# Mutations in a minibinder against a deazaflavin-dependent oxidoreductase

The target is a nitroreductase family deazaflavin-dependent oxidoreductase from Mycobacteriales.

Target sequence: MPVSEVKHVNEAVIAEFRANAGKVGGILDGIPVVLLHHTGAKTGQPRITPLCLFELGDRRFVPGSFSGRPIDPAWVHNVRAHPDIRAEIGTHTYTATARELPTTERDPIFNQLAETIPTYAQYQARTERVIPIFELTNLRRIDN

Starting binder sequence: MEFDSIEDLYDFMDLFELIFIRLEQIARNNKSASPEEREEMIKAIQKEQDEIEKKVDREEKRFR

All structures and binding effects described here are predicted by computation, not measured in a laboratory.

## D4E and D14K

Combining D4E and D14K gives a far poorer predicted binder than the starting design. Glu4, in the binder's opening loop, keeps the salt bridge to target Lys7, and position 14, in helix 1, still rests against target Thr49. The charge reversal at 14 is the likelier cause, although the contacts offer little explanation.

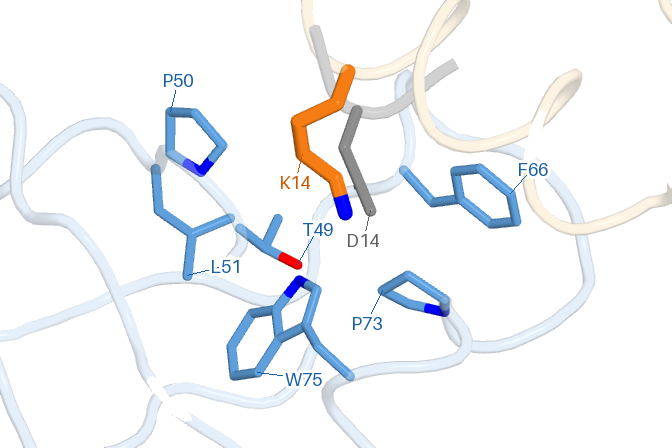
D14K near target Thr49, Phe66 and Trp75, with the old side chain gray, the new one orange and target residues blue. Throughout, dashed lines are the polar contacts of just the one model drawn; only those that persist from model to model count as bonds in the text.

## D8E, D11E and R28Y

Together, D8E, D11E and R28Y are expected to reduce affinity. Along helix 1, Glu11 preserves the salt bridge to target Arg47, but Glu8 loses the one to target Lys7. Tyr28 meets target Pro118 without the arginine's hydrogen bond to Thr119. Neither loss is tested separately here.

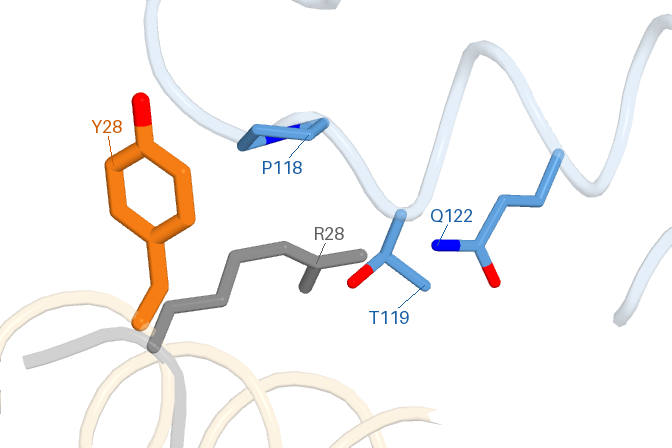
R28Y beside target Pro118, Thr119 and Gln122.

## E7W and E24Y

The E7W and E24Y variant is a poorer predicted binder. Trp7 stays against target Arg47 but loses a backbone hydrogen bond to it. Glu24 hydrogen-bonds to target Thr119 and Gln122, whereas Tyr24 only leans on them, suggesting that this polar patch prefers a compact acceptor to a ring.

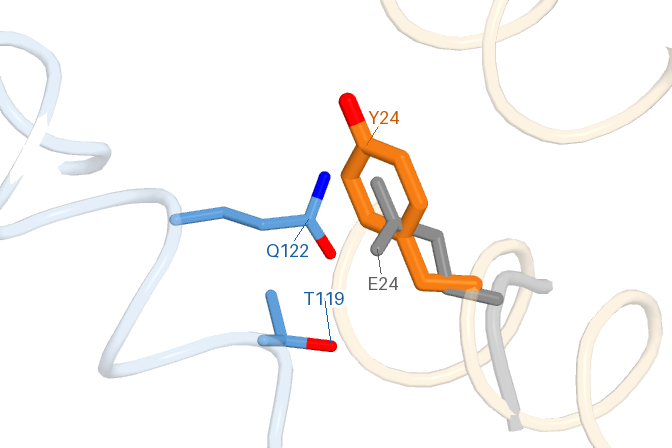
E24Y with target Thr119 and Gln122.

## F3W, I19L and E24Y

With F3W, I19L and E24Y, affinity is expected to fall sharply. Leu19 keeps the contact with target Ile27, but Trp3 only grazes target Val6, where Phe3 packs. Tyr24 again forfeits its hydrogen bonds, and binder Gln46 leaves target Gln122. Losses at separate sites may add up.

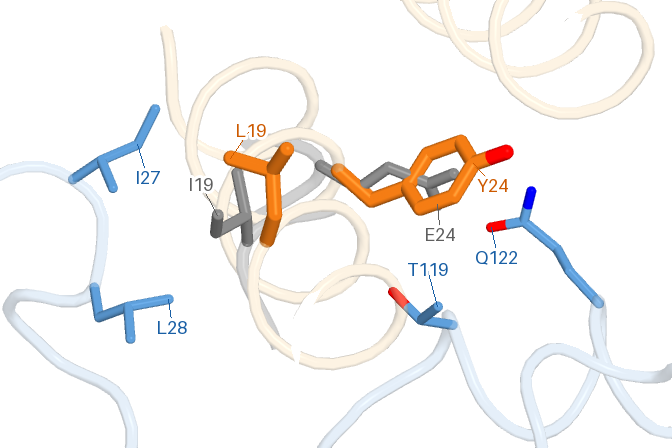
E24Y and I19L with target Ile27, Leu28, Thr119 and Gln122.

## M13V and F16K

M13V and F16K yield a better predicted binder, and both are carried forward. In helix 1, Val13 retains the methionine's contact with target Phe66 and adds Arg69. Phe16 has no consistent partner, whereas Lys16 hydrogen-bonds to target Ser67. A flexible donor plausibly suits this polar loop, though either mutation could account for the gain.

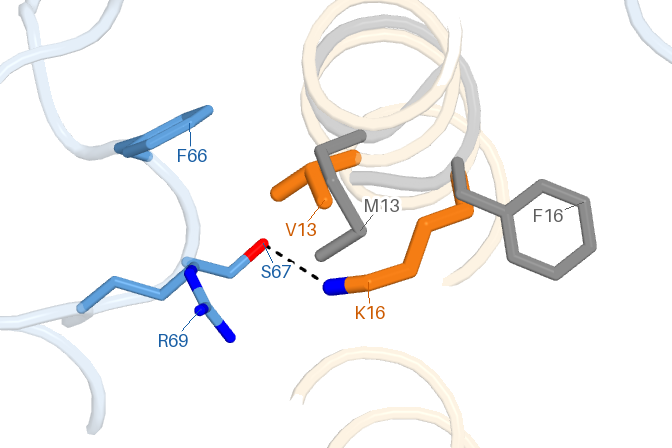
M13V and F16K beside target Phe66, Ser67 and Arg69.

## R22Y, D50E and D57E

Relative to the best design so far, R22Y, D50E and D57E are expected to reduce affinity. Arg22 hydrogen-bonds to the backbone of target Asp29 and lies against Ile31; Tyr22 instead engages target Gly26 and Ile27. In helix 2, Glu50 and Glu57 lose the salt bridges to target Arg126 and Arg69, respectively, so length may matter as well as charge.

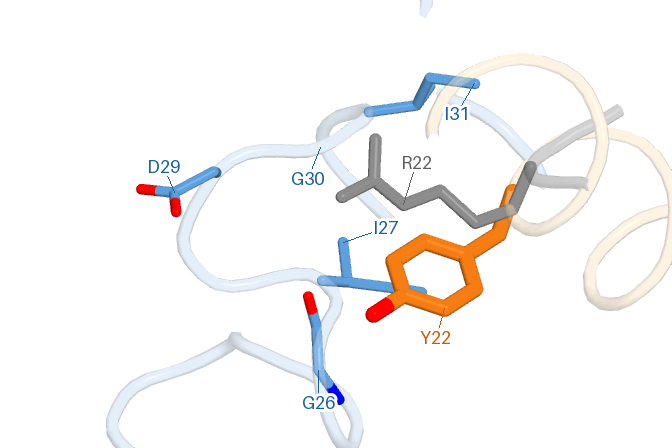
R22Y with target Gly26, Ile27, Asp29 and Ile31.

## E17F and Q25N

Introducing E17F and Q25N makes a far poorer predicted binder. The variant cannot be placed reliably on the target, so its contacts are unknown. Gln25 is peripheral, but Glu17 hydrogen-bonds to target Ser65 and Ser67 and to the backbone of Phe66 and Ser67. A phenylalanine side chain cannot make these bonds, which probably explains the decline.

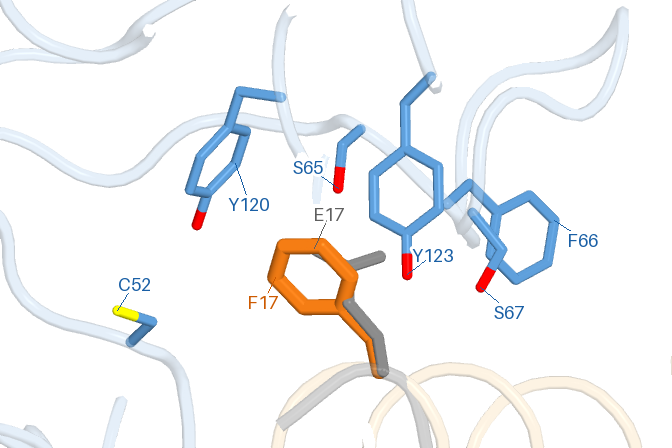
E17F near target Ser65, Phe66, Ser67 and Tyr123.

## E17D and L18V

E17D with L18V leaves predicted affinity about unchanged, and the pair is not retained. Asp17 maintains the hydrogen bonds to the target's Ser65–Ser67 loop and adds one to Tyr123. Val18 keeps the leucine's contacts with target Leu51 and Cys52 but loses Leu28 and Pro50. Shorter side chains of the same chemistry appear tolerable, or their effects cancel.

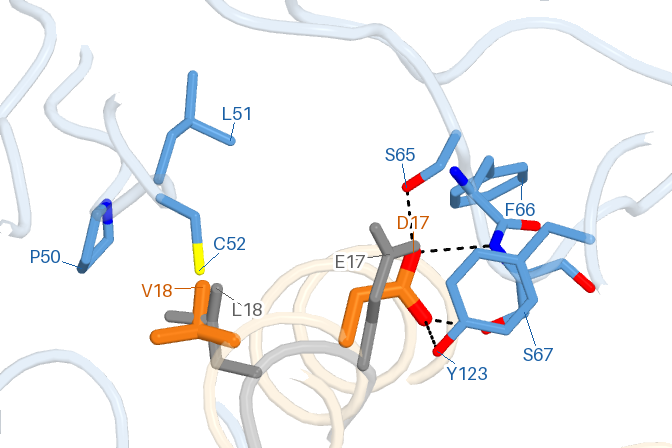
E17D and L18V with target Leu51, Cys52, Ser65, Ser67 and Tyr123.

## L18K and Q25N

L18K and Q25N are expected to reduce affinity greatly. Lys18 occupies the leucine's place among target Leu28, Leu51 and Cys52 and hydrogen-bonds to the Pro50 backbone, while position 25 loses only marginal contacts. One hydrogen bond probably cannot repay the cost of placing a charge in this nonpolar pocket, although Q25N may contribute.

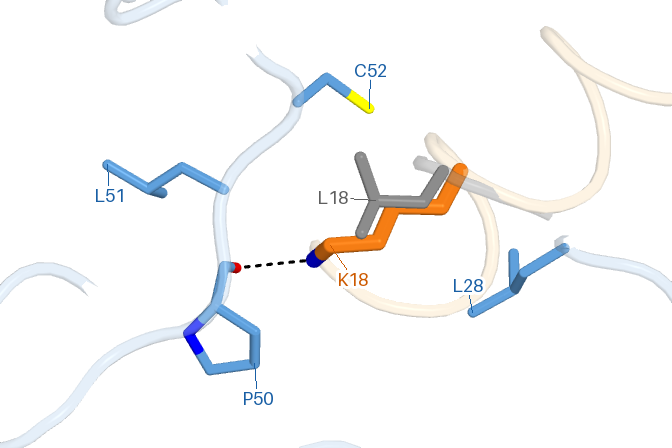
L18K among target Leu28, Pro50, Leu51 and Cys52.

## D8E and D14Y

The variant carrying D8E and D14Y is a better predicted binder and becomes the best design so far. Where Asp14 touches only target Phe66, Tyr14 also reaches Thr49, Leu51, Pro73 and Trp75 and hydrogen-bonds to the Ala74 backbone. Because Glu8 loses the salt bridge to target Lys7, the ring's fit in this largely hydrophobic site is the likelier source of improvement.

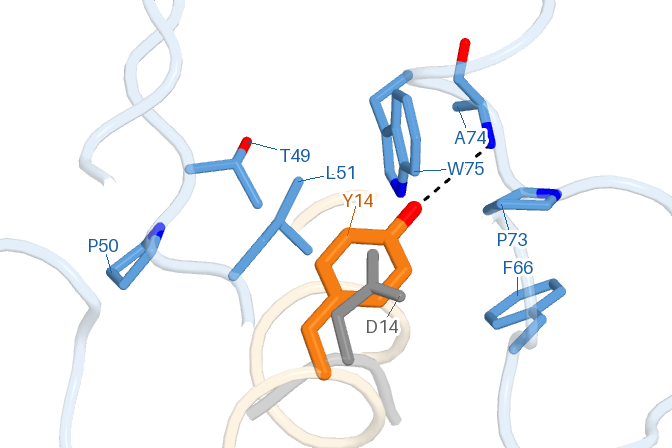
D14Y among target Thr49, Leu51, Phe66, Pro73, Ala74 and Trp75.

## F20I, E24D and Q46F

F20I, E24D and Q46F are expected to enhance affinity, and all three are kept. In helix 2, Phe46 trades a hydrogen bond to target Gln122 for packing across Thr119, Gln122 and Arg126. Asp24 also releases target Gln122 but bonds to both the side chain and backbone of Thr119. Ile20 gives up contact with target Val3. The ring and short acid may complement each other along this target helix.

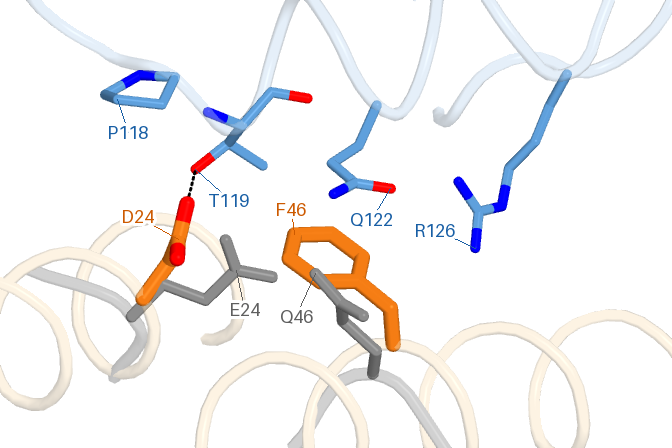
Q46F and E24D with target Pro118, Thr119, Gln122 and Arg126.

## F3M, R28L and D50Y

Adding F3M, R28L and D50Y produces a far poorer predicted binder. No dependable binding arrangement emerges. Beforehand, Phe3 contacts target Val6, Arg28 contacts target Pro118, and Asp50 pairs with target Arg126. Tyrosine cannot form that salt bridge, but the three effects cannot be separated.

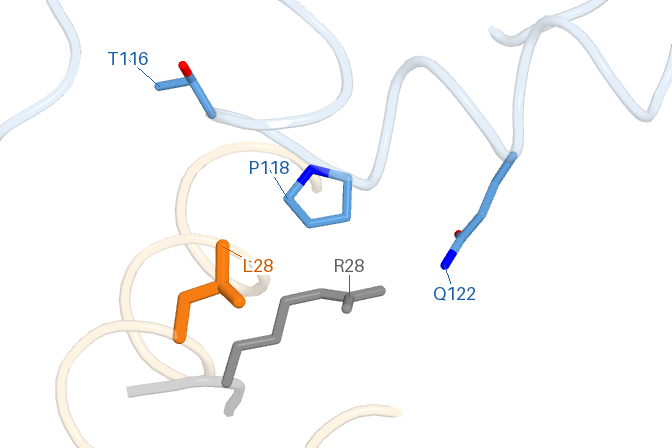
R28L near target Thr116, Pro118 and Gln122.

## E53Y and E60P

The pair E53Y and E60P is expected to reduce affinity. Both glutamates form salt bridges with target Arg69; Tyr53 instead hydrogen-bonds to target Ser67, which loses its bond to binder Lys16, and Pro60 finds no lasting partner. Removing negative charge around the arginine is a plausible cost, and proline may also disturb helix 2.

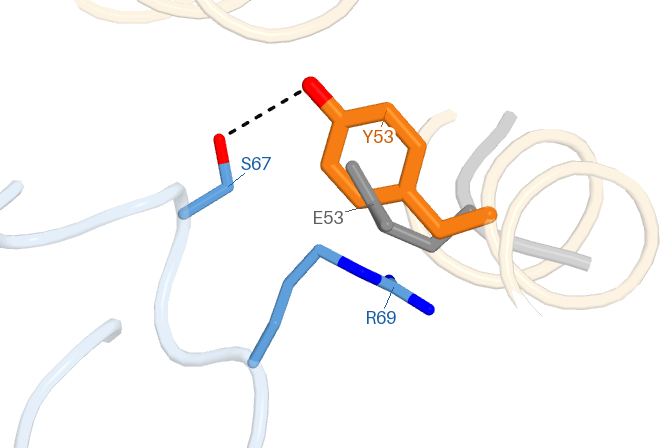
E53Y beside target Ser67 and Arg69.

## E7P and E17Q

With E7P and E17Q, the design is a poorer predicted binder. Pro7 largely withdraws from target Arg47. Gln17 still hydrogen-bonds to the target's Ser65–Ser67 loop, though binder Lys16 no longer does. A neutral amide may accept these bonds less strongly than a carboxylate, but the proline could also be responsible.

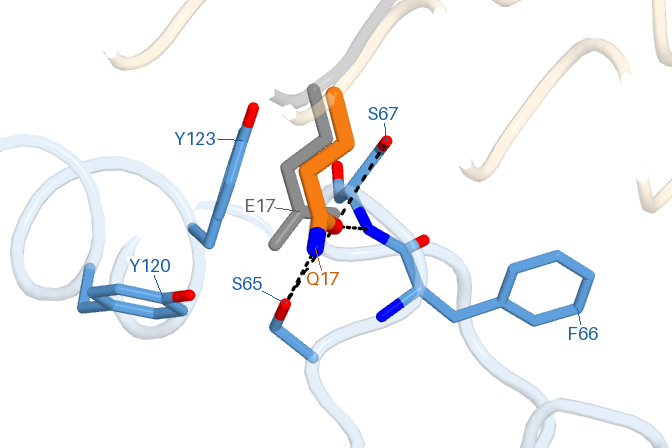
E17Q with target Ser65, Phe66, Ser67 and Tyr123.

## E8R and L18F

E8R plus L18F is expected to lower affinity. Arg8 gains a salt bridge to target Glu11, and Phe18 extends beyond target Leu28 and Cys52 to Ile31, Val33, Pro50 and Leu51. However, binder Tyr14 loses target Leu51, and binder Ile21 loses target Cys52. The larger ring may win its contacts by crowding its neighbors.

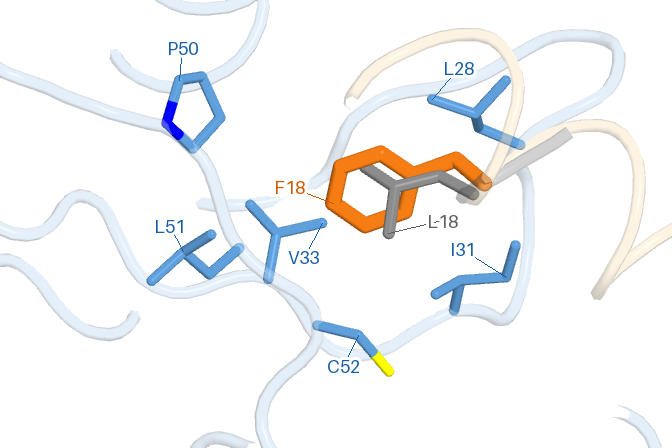
L18F among target Leu28, Ile31, Val33, Leu51 and Cys52.

## Y14W and D24N

Y14W and D24N result in a far poorer predicted binder. Trp14 retains most of the tyrosine's partners but not target Thr49. Asn24 keeps the side-chain hydrogen bond to target Thr119 and loses the backbone one. These modest changes do not fully explain so large a drop; extra bulk at 14 or lost charge at 24 may matter.

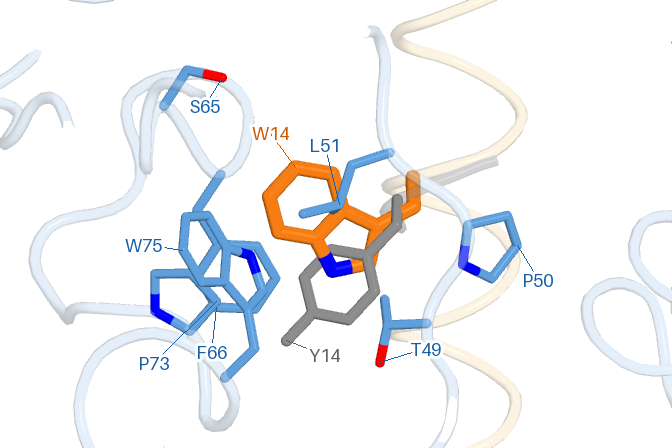
Y14W among target Thr49, Leu51, Phe66, Pro73 and Trp75.

## F3N, Y10D and V56I

In combination, F3N, Y10D and V56I are expected to reduce affinity substantially. The binder shifts on the target. Asn3 abandons target Val6, and Ile56 loses a faint contact with target Arg69. Asp10 still touches target Phe66 and bonds to the Ala74 backbone, but small polar residues probably substitute poorly for rings on these nonpolar surfaces.

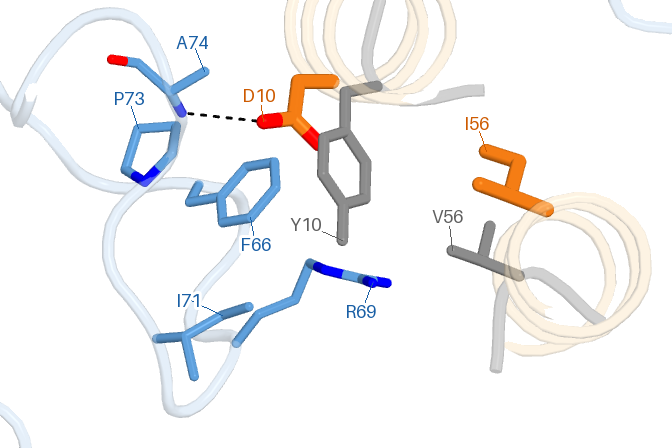
Y10D and V56I with target Phe66, Arg69, Ile71 and Ala74.

## E8R, L18A and E60L

The E8R, L18A and E60L variant is a poorer predicted binder. Arg8 again pairs with target Glu11, but Leu60 cannot keep the salt bridge to target Arg69. Ala18 scarcely reaches target Leu28 and Cys52, and binder Ile21 loses target Ile31 and Cys52, suggesting an underfilled pocket.

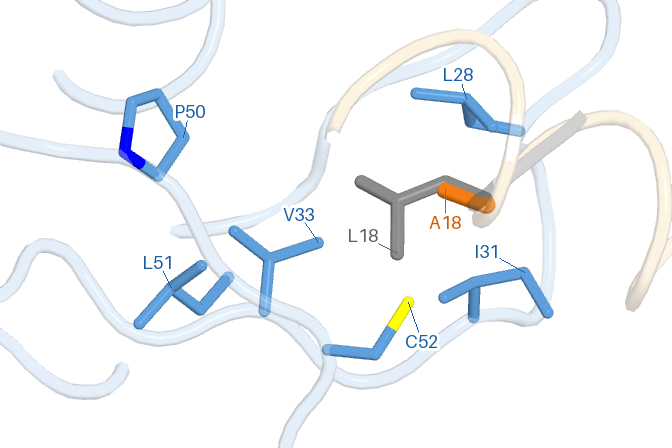
L18A among target Leu28, Ile31, Leu51 and Cys52.

## F3Y and D50N

F3Y and D50N are expected to weaken affinity. Unlike Phe3, Tyr3 does not settle against target Val6, and Asn50 replaces the salt bridge to target Arg126 with a hydrogen bond. Both mutations roughly preserve shape, which points to the added hydroxyl, the missing charge or both.

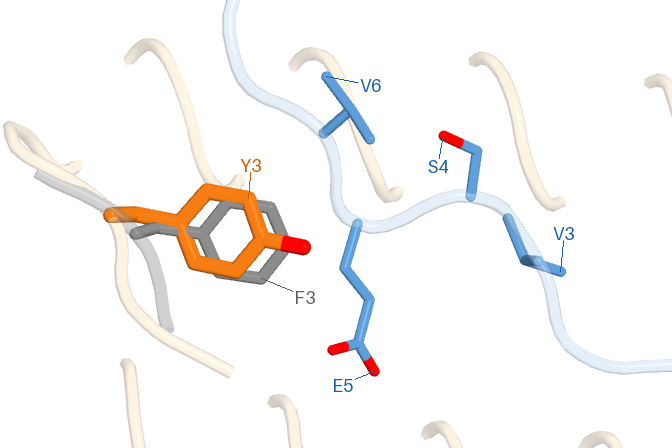
F3Y near target Val3, Ser4, Glu5 and Val6.

## The design with D8E, M13V, D14Y, F16K, F20I, E24D and Q46F

The best design overall carries these seven mutations. It is a far better predicted binder than the starting design, and its interface is modelled with confidence.

Final binder sequence: MEFDSIEELYDFVYLKELIIIRLDQIARNNKSASPEEREEMIKAIFKEQDEIEKKVDREEKRFR

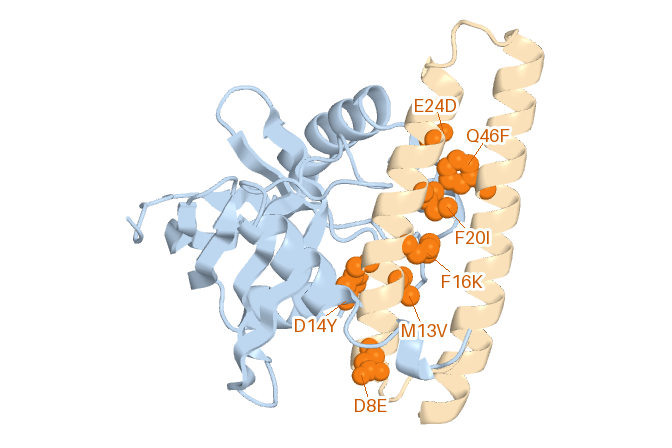
The final complex, with the target pale blue, the binder pale orange and side chains that differ from the start as orange spheres.

## What the predictions favor

Because mutations come in groups, preferences at single positions are inferences. In helix 1, the predictions favor tyrosine at 14 against target Phe66, Pro73 and Trp75, an acid at 17 for the target's Ser65–Ser67 loop, and a medium-sized aliphatic residue at 18 beside target Cys52. Binder Phe3, Tyr10, Val13 and Ile21 extend the packing, while Lys16, Arg22 and Asp24 hydrogen-bond to target Ser67, Asp29 and Thr119, respectively.

In helix 2, they favor phenylalanine at 46 against target Gln122, aspartate at 50 for target Arg126, and the original acids at 53, 57 and 60 around target Arg69.

The predictions disfavor variants with lysine at 14 or 18, tryptophan at 14, alanine or phenylalanine at 18, uncharged residues at 17, 24 or 50, or replacements for Phe3. Extra contacts alone do not make a better predicted binder: size and charge appear to need matching to each site.